The target was a bacterial ASCH domain-containing protein, or possibly one domain of it. The site lay in its loops, where aromatic side chains sat among positively charged ones.

Target sequence: MKTTNTSARERPILFSAPMVRAILNGTKTQTRRLVKLNMAGRVQRGAAKQWHIADPDAVAACPYGQPGDRLWVRETFIASRGYDELPPTKFGNKPLWYVADGEPDKARWWHLSDRRRPAIHMPRWACRIVLEVTGVRVERLQGISDADAGAEGVDRTNTSVAGYARERFRRLWASTGGDWDANPWVWAVEFKRLDTSARRGEG

The binder was a nanobody of 117 residues, which began as: EVQLVESGGGLVQPGRSLTLSCAASGSISGLYGTGWYRQAPGKQRELVAAIYLDVTYYADSVKGRFTISRDNAKNSIYLQMNSLRPEDTALYYCARIALIPGGYDYWGQGTQVTVSS

Backbone model:
């Protein structure tokens, strides 16, 4: 018998251009995001539901969803300079350049603005990457293994040095303004990329 | 499918003007840019002027002398060429350039412009 209420939900998630590249090349299958705790050490979901972070059930509060849910990736992009005065919701499905793809060929993409539009402004029609959540954990940041750090999409080419990927992840965390030494609680979200086309010709 | 037919080329003296026209047949997607390219003998094809929406582009060598324009009712694109110079001599092509991955580019057959005394 099918249980009710398990239909997949789709939520936005932001990634920087290097992390988008890591997703696209298959090296990034996890992401870690801060757990926001109140002063009593609890995570909150609406006004009525709180869990102590040590409660195994606290994972239910993950804002990125549960296994089977989907995440649509928001990333930095560039539109035509003819749209510089409009938000993306006002010009619809038009040619875009994704910053993760590198420098555009000037002979073909001469119309692009110098203005980069931040990931938080990316509407769903512009999305080309959809992820399926395959697992969610709550853990201390510093508990990340070297294997899990590699799954975050950092450089792991020097496998002869123990902890190499973990150190690269520490640097990544710090570069985004994170405080590694605080050893905060994080949502560790595991995912796979779905084989979908976000942008095709008209139609 | 789109077919592009250029016209308006010819032989003119330096300093004179020409207007090139490009008539398109078939539907034109909003995911295409339209441009004029030129190729002189022994040289690579180069973009001269282009238009997408209200955005125009001009190569440095033609800025201030050439003007691209569009007439959507006639499904046509024009290149007004003023103050022509011998170095503008080339075969001029109208093109529709796909602005999406895997899209097909459409090219006209070209119209010759020769600037000579």

All structures and binding outcomes described here were computed, not measured. Residues are numbered sequentially along each chain rather than by an antibody scheme.

In the starting complex, the binder's first recognition loop, CDR1, lay against target Lys94, Pro95 and Glu202. CDR2 gathered around target Trp110 and His111, and CDR3 met target Arg108. This design served as the first current lead, the best so far, from which each mutant was made and against which it was compared.

The first mutant, Gly30Asp in CDR1, had an essentially neutral predicted effect. The glycine backbone had hydrogen-bonded to target Glu202, whereas the aspartate formed a salt bridge with target Lys94. Binder Leu31 lost its packing against both residues, so the new charge pair may only have repaid what was given up.

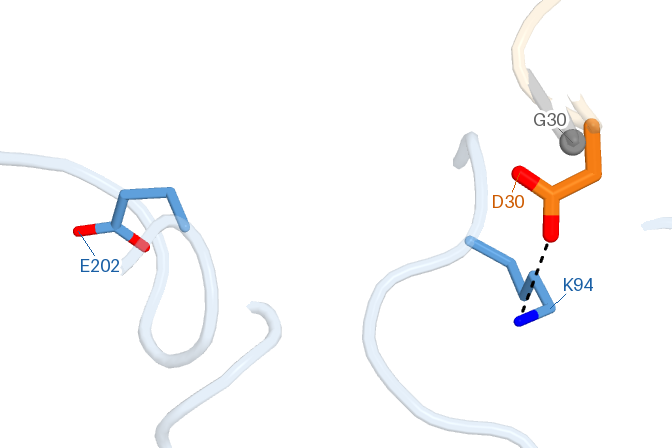
Gly30Asp near target Lys94 and Glu202, with the old side chain in gray, the new one in orange and target residues in blue. Dashes in these pictures mark polar contacts in a single prediction; the text goes by what most predictions agree on, which may be fewer bonds.

Val55Ser in CDR2 brought a predicted loss. Valine had rested against target Arg81 and His111, but serine touched target Trp110 instead, and binder Thr56 lost its backbone hydrogen bond to target Arg81. A small polar side chain probably supported this stretch less well than a branched, nonpolar one.

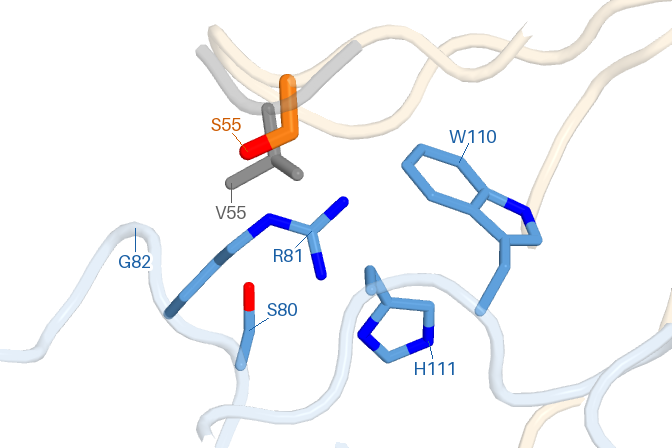
Val55Ser beside target Arg81, Trp110 and His111.

Combining Ala50Ser in CDR2 with Ile97Val and Ile100Val in CDR3 made the nanobody far less likely to bind, by the model. Binder Ala50 had lain against target Trp110 and binder Ile97 against target Arg108, while binder Ile100 only grazed the surface. The mutant could not be placed reliably on the target, so no contacts could explain the loss.

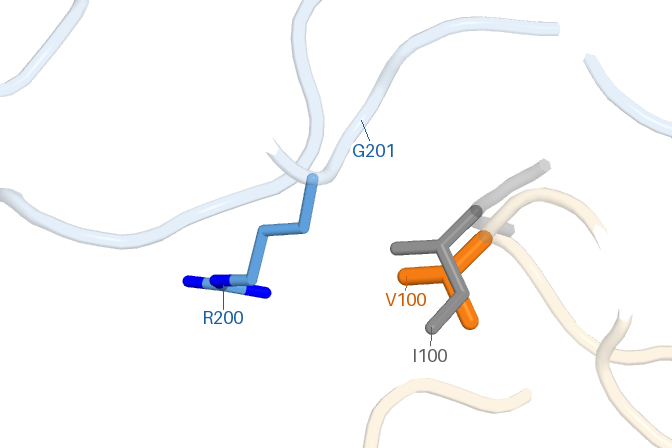
Ile100Val near target Arg200 and Gly201.

Leu31Tyr in CDR1 left the prediction about level. Like leucine, tyrosine lay against target Lys94 and Pro95. It added a hydrogen bond to the backbone of target Asn93 but gave up target Gly201 and Glu202, apparently an even exchange, and the current lead stayed as it was.

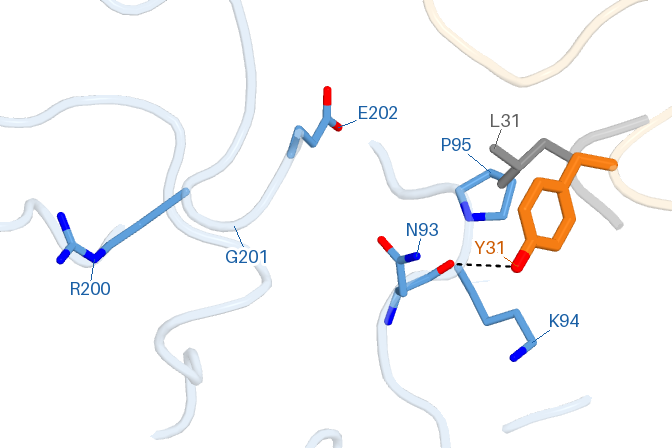
Leu31Tyr with target Asn93, Lys94, Pro95 and Glu202.

The next mutant joined Ser29His in CDR1, Tyr52Ala in CDR2 and Ile97Leu in CDR3, with no clear predicted gain or loss. Binder position 29 let go of target Glu202, and position 97 now only brushed target Arg108. Binder Ala52 kept target Trp110 and His111 but no longer reached target Ser80 or Pro95. Its neighbour Leu53 took up both, which may have compensated for the missing ring.

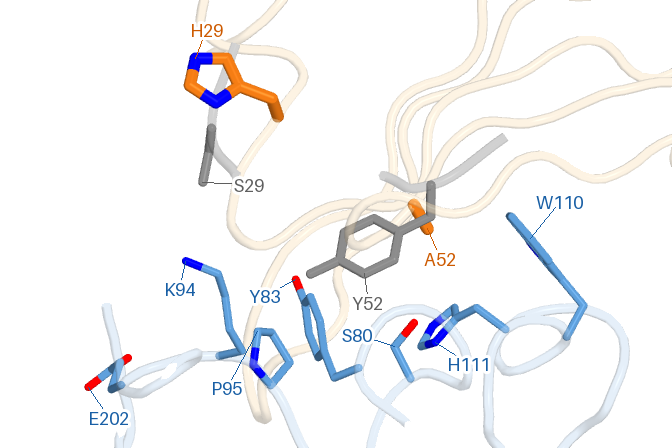
Tyr52Ala and Ser29His with target Ser80, Pro95, Trp110, His111 and Glu202.

For Tyr52Phe alone, the predicted effect was negative. The ring still met target Pro95, Trp110 and His111, but without its hydroxyl it lost target Ser80. That contact may have mattered here, since no neighbour replaced it as binder Leu53 had in the alanine mutant.

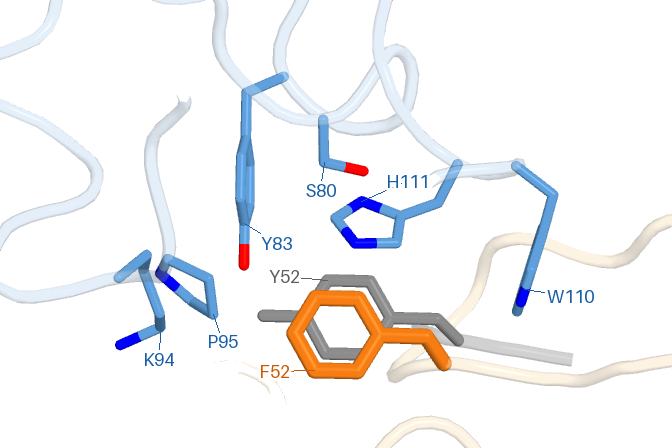
Tyr52Phe among target Ser80, Pro95, Trp110 and His111.

Leu53Glu in CDR2 produced a predicted gain. Leucine had simply leaned on target Tyr83, whereas glutamate hydrogen-bonded to it and formed a salt bridge with target Lys94. A carboxylate can accept a bond from a hydroxyl while pairing with a nearby positive charge, which probably suited this spot. The mutant became the current lead.

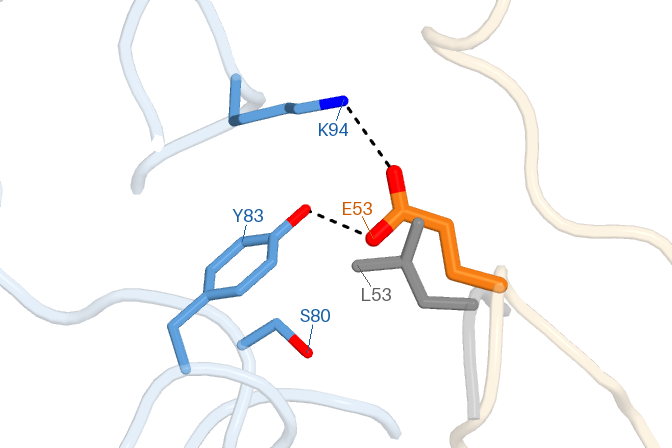
Leu53Glu beside target Ser80, Tyr83 and Lys94.

Tyr52Ile and Thr56Asp in CDR2, together with Leu99Ile in CDR3, caused a large predicted loss. Binder Tyr52 and Leu99 had both touched target Pro95 and His111, and the backbone of binder Thr56 had bonded to target Arg81. Reshaping two side chains on one patch may have spoiled the fit, but no dependable model of the complex emerged to show it.

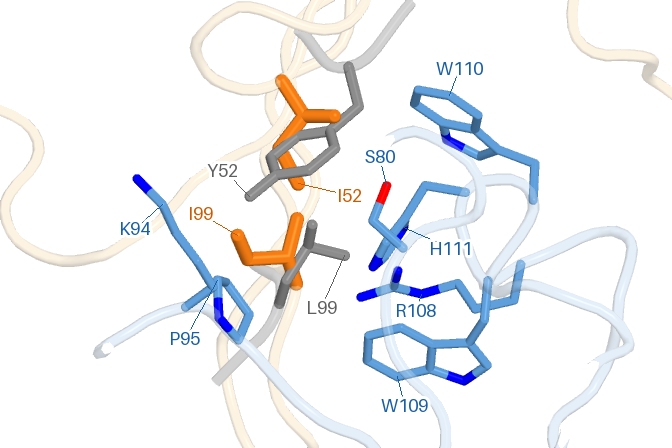
Tyr52Ile and Leu99Ile with target Pro95, Arg108, Trp110 and His111.

With Ile97Asp in CDR3, the nanobody was less likely to bind, by the model. Packing against target Arg108 gave way to a salt bridge, while CDR2 lost its backbone bond to target Arg81. Binder Asp105 already paired with target Arg108, so a second acid perhaps added too little to repay the cost of shedding its water.

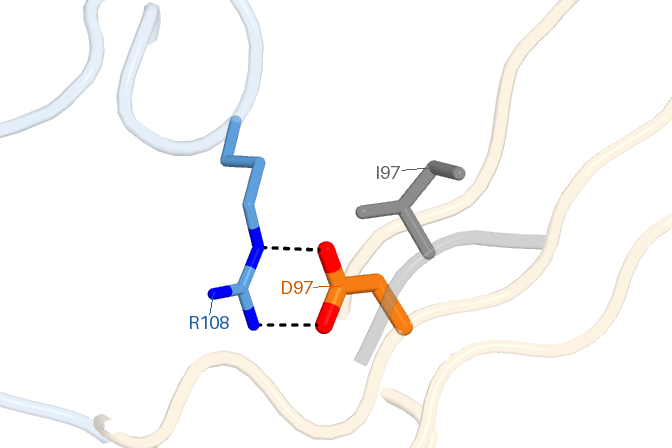
Ile97Asp next to target Arg108.

The predicted effect of Leu31Val, Ile51Val and Asp105Glu, one in each CDR, was positive. Binder Val31 kept target Pro95 but lost target Lys94, position 51 still scarcely reached target Trp110, and binder Glu105 preserved the salt bridge to target Arg108. Elsewhere, binder Pro101 settled against target Trp109, and the backbone of binder Gly103 bonded to target Arg108. These CDR3 contacts may explain the gain, though no single mutation could be credited. All three were carried forward.

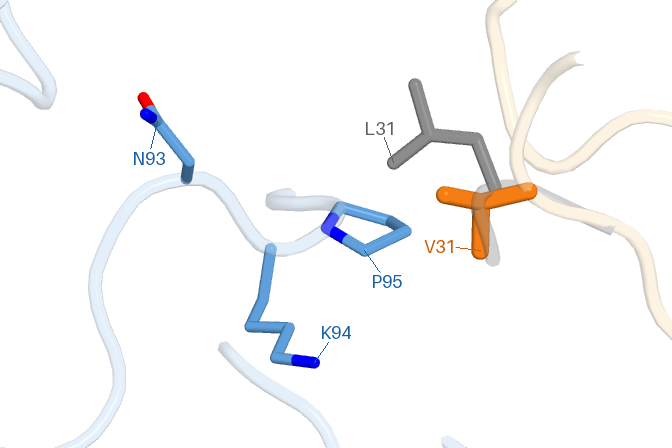
Leu31Val near target Asn93, Lys94 and Pro95.

Val31Tyr in CDR1, with Ile97Leu and the reversion Glu105Asp in CDR3, made binding more likely, by the model. The tyrosine kept target Pro95, recovered target Lys94 and hydrogen-bonded to the backbone of target Asn93. Binder Leu97 and Asp105 maintained the packing and salt bridge at target Arg108, although the recent contacts of binder Pro101 and Gly103 disappeared. Binder Tyr31 and Leu97 had each appeared in a neutral mutant, so any benefit from them probably depended on the surrounding sequence. This combination became the current lead.

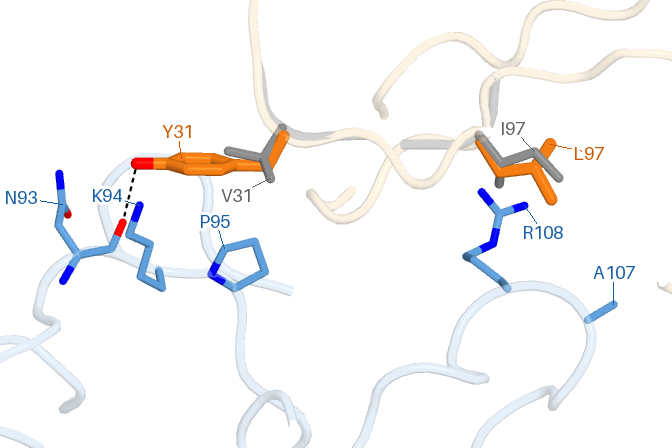
Val31Tyr and Ile97Leu with target Asn93, Lys94, Pro95 and Arg108.

Glu53Val in CDR2, accompanied by Leu99Tyr and Ile100Leu in CDR3, gave a predicted loss. Binder Tyr99 added hydrogen bonds to target His111 and the backbone of target Arg108, and binder Leu100 reached target Pro95. Valine, however, could not reproduce the glutamate's bonds to target Tyr83 and Lys94, and their removal may have outweighed the additions.

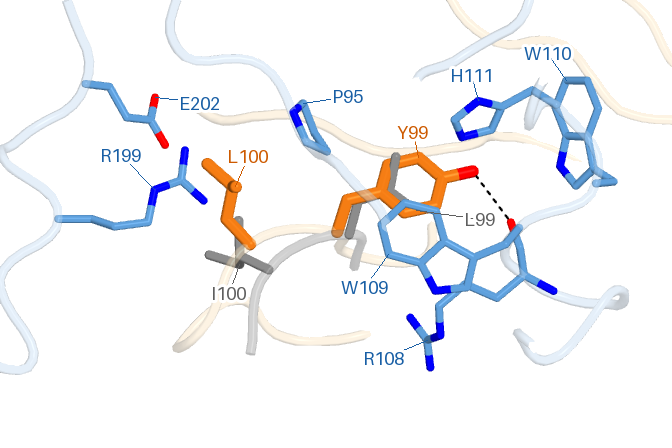
Leu99Tyr and Ile100Leu with target Pro95, Arg108, Trp109 and His111.

A mutant carrying Tyr31Leu, Tyr57Leu and Ile100Asn, across the three CDRs, had a strongly negative predicted effect. Binder position 31 lost its bond to target Asn93, and position 57 met target Trp110 without an aromatic ring. Binder Asn100 gained a bond to the backbone of target Leu96, but Tyr37 in the binder's framework lost its hydrogen bond and packing with target Ala107. The mutations' separate shares could not be resolved.

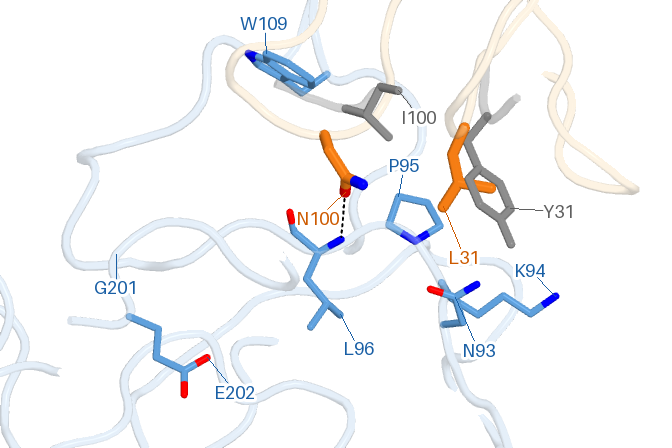
Tyr31Leu and Ile100Asn near target Asn93, Lys94, Pro95 and Leu96.

Ala50Met in CDR2 made binding less likely, by the model. Both side chains touched target Trp110, but with methionine, binder Tyr37 parted from target Ala107 and binder Tyr52 from target Ser80. The longer side chain probably shifted the nanobody because there was little room beside the tryptophan.

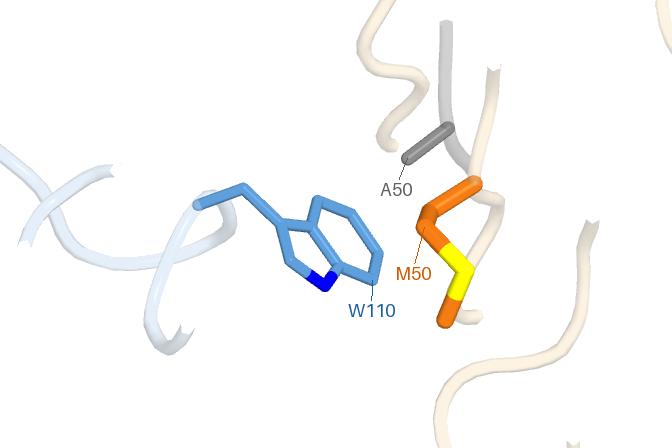
Ala50Met beside target Trp110.

Thr56Tyr in CDR2 made little predicted difference and was not retained. The hydrogen bond to target Arg81 survived. Because it came from the binder's backbone, it could presumably persist beneath a much larger side chain.

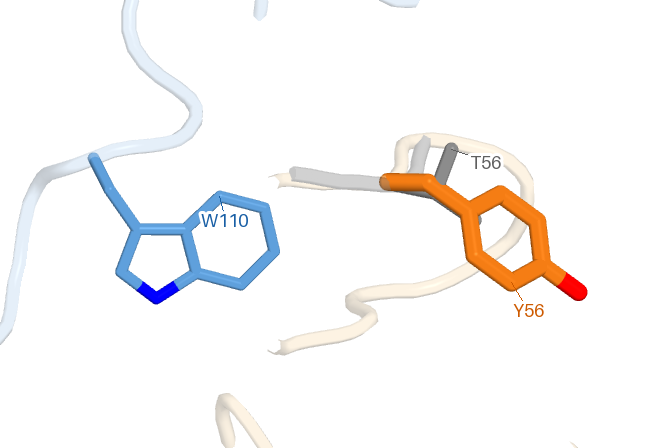
Thr56Tyr shown with target Trp110.

Leu97Trp, Ala98Trp and Pro101Gln, all in CDR3, led to a large predicted loss. The tryptophan at binder position 97 engaged target Arg108 and Trp110, and the glutamine hydrogen-bonded to target Asp101. Yet binder position 98 lost its backbone bond to target Arg108, and binder Tyr37 again left target Ala107. Two bulky rings may have kept the loop from seating as before.

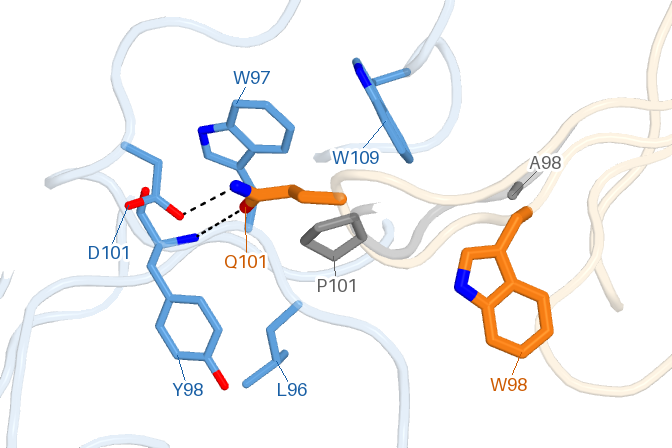
Pro101Gln and Ala98Trp near target Trp97, Asp101 and Trp109, with the old binder laid onto the new pose.

Leu99Glu in CDR3 left the nanobody far less likely to bind, by the model. Leucine had nestled among target Pro95, Trp109 and His111. Glutamate formed a salt bridge with target Arg108 and a hydrogen bond to target His111, but lost the tryptophan. Placing a charge among these rings probably cost more than the new bonds returned.

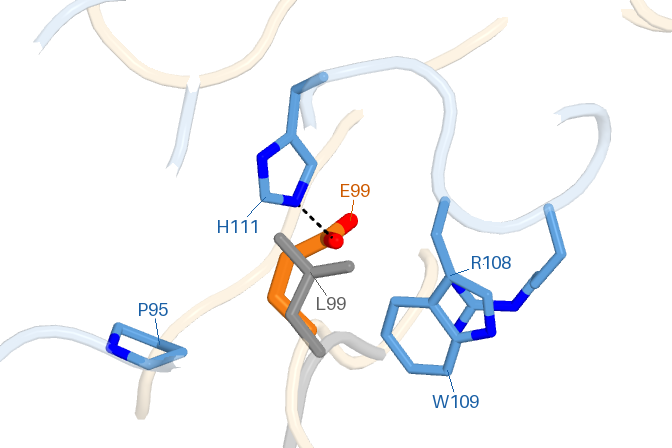
Leu99Glu among target Pro95, Arg108, Trp109 and His111.

The best design was therefore the lead established by Val31Tyr, Ile97Leu and Glu105Asp. It differed from the start by Leu31Tyr, Ile51Val, Leu53Glu and Ile97Leu, which together gave a large predicted gain and a confidently modelled interface.

Final sequence: EVQLVESGGGLVQPGRSLTLSCAASGSISGYYGTGWYRQAPGKQRELVAAVYEDVTYYADSVKGRFTISRDNAKNSIYLQMNSLRPEDTALYYCARLALIPGGYDYWGQGTQVTVSS

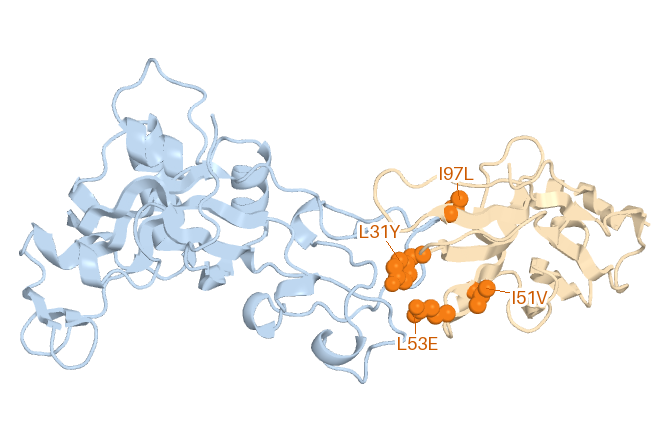
The whole final complex, with the target in pale blue, the binder in pale orange and the side chains that differ from the start as orange spheres.

Against this target, the predictions favored acidic side chains in particular places: binder Glu53 between target Tyr83 and Lys94, the only gain isolated by a single mutation, and aspartate or glutamate at binder position 105 opposite target Arg108. They favored nonpolar packing from binder Val55, Leu97 and Leu99, and a small Ala50 alongside binder Leu47, Tyr52 and Tyr57 around target Trp110. In the best combination, binder Tyr31 covered target Asn93 to Pro95, while hydrogen bonds from binder Tyr37 and the backbones of positions 56 and 98 completed the interface.

The predictions disfavored acids at binder positions 97 and 99, serine at 55, phenylalanine at 52, methionine at 50, and the combination that placed tryptophans at 97 and 98. Several of these mutants gained a salt bridge or hydrogen bond and still showed a predicted loss, so a new polar contact was best judged against the packing and backbone bonds it displaced.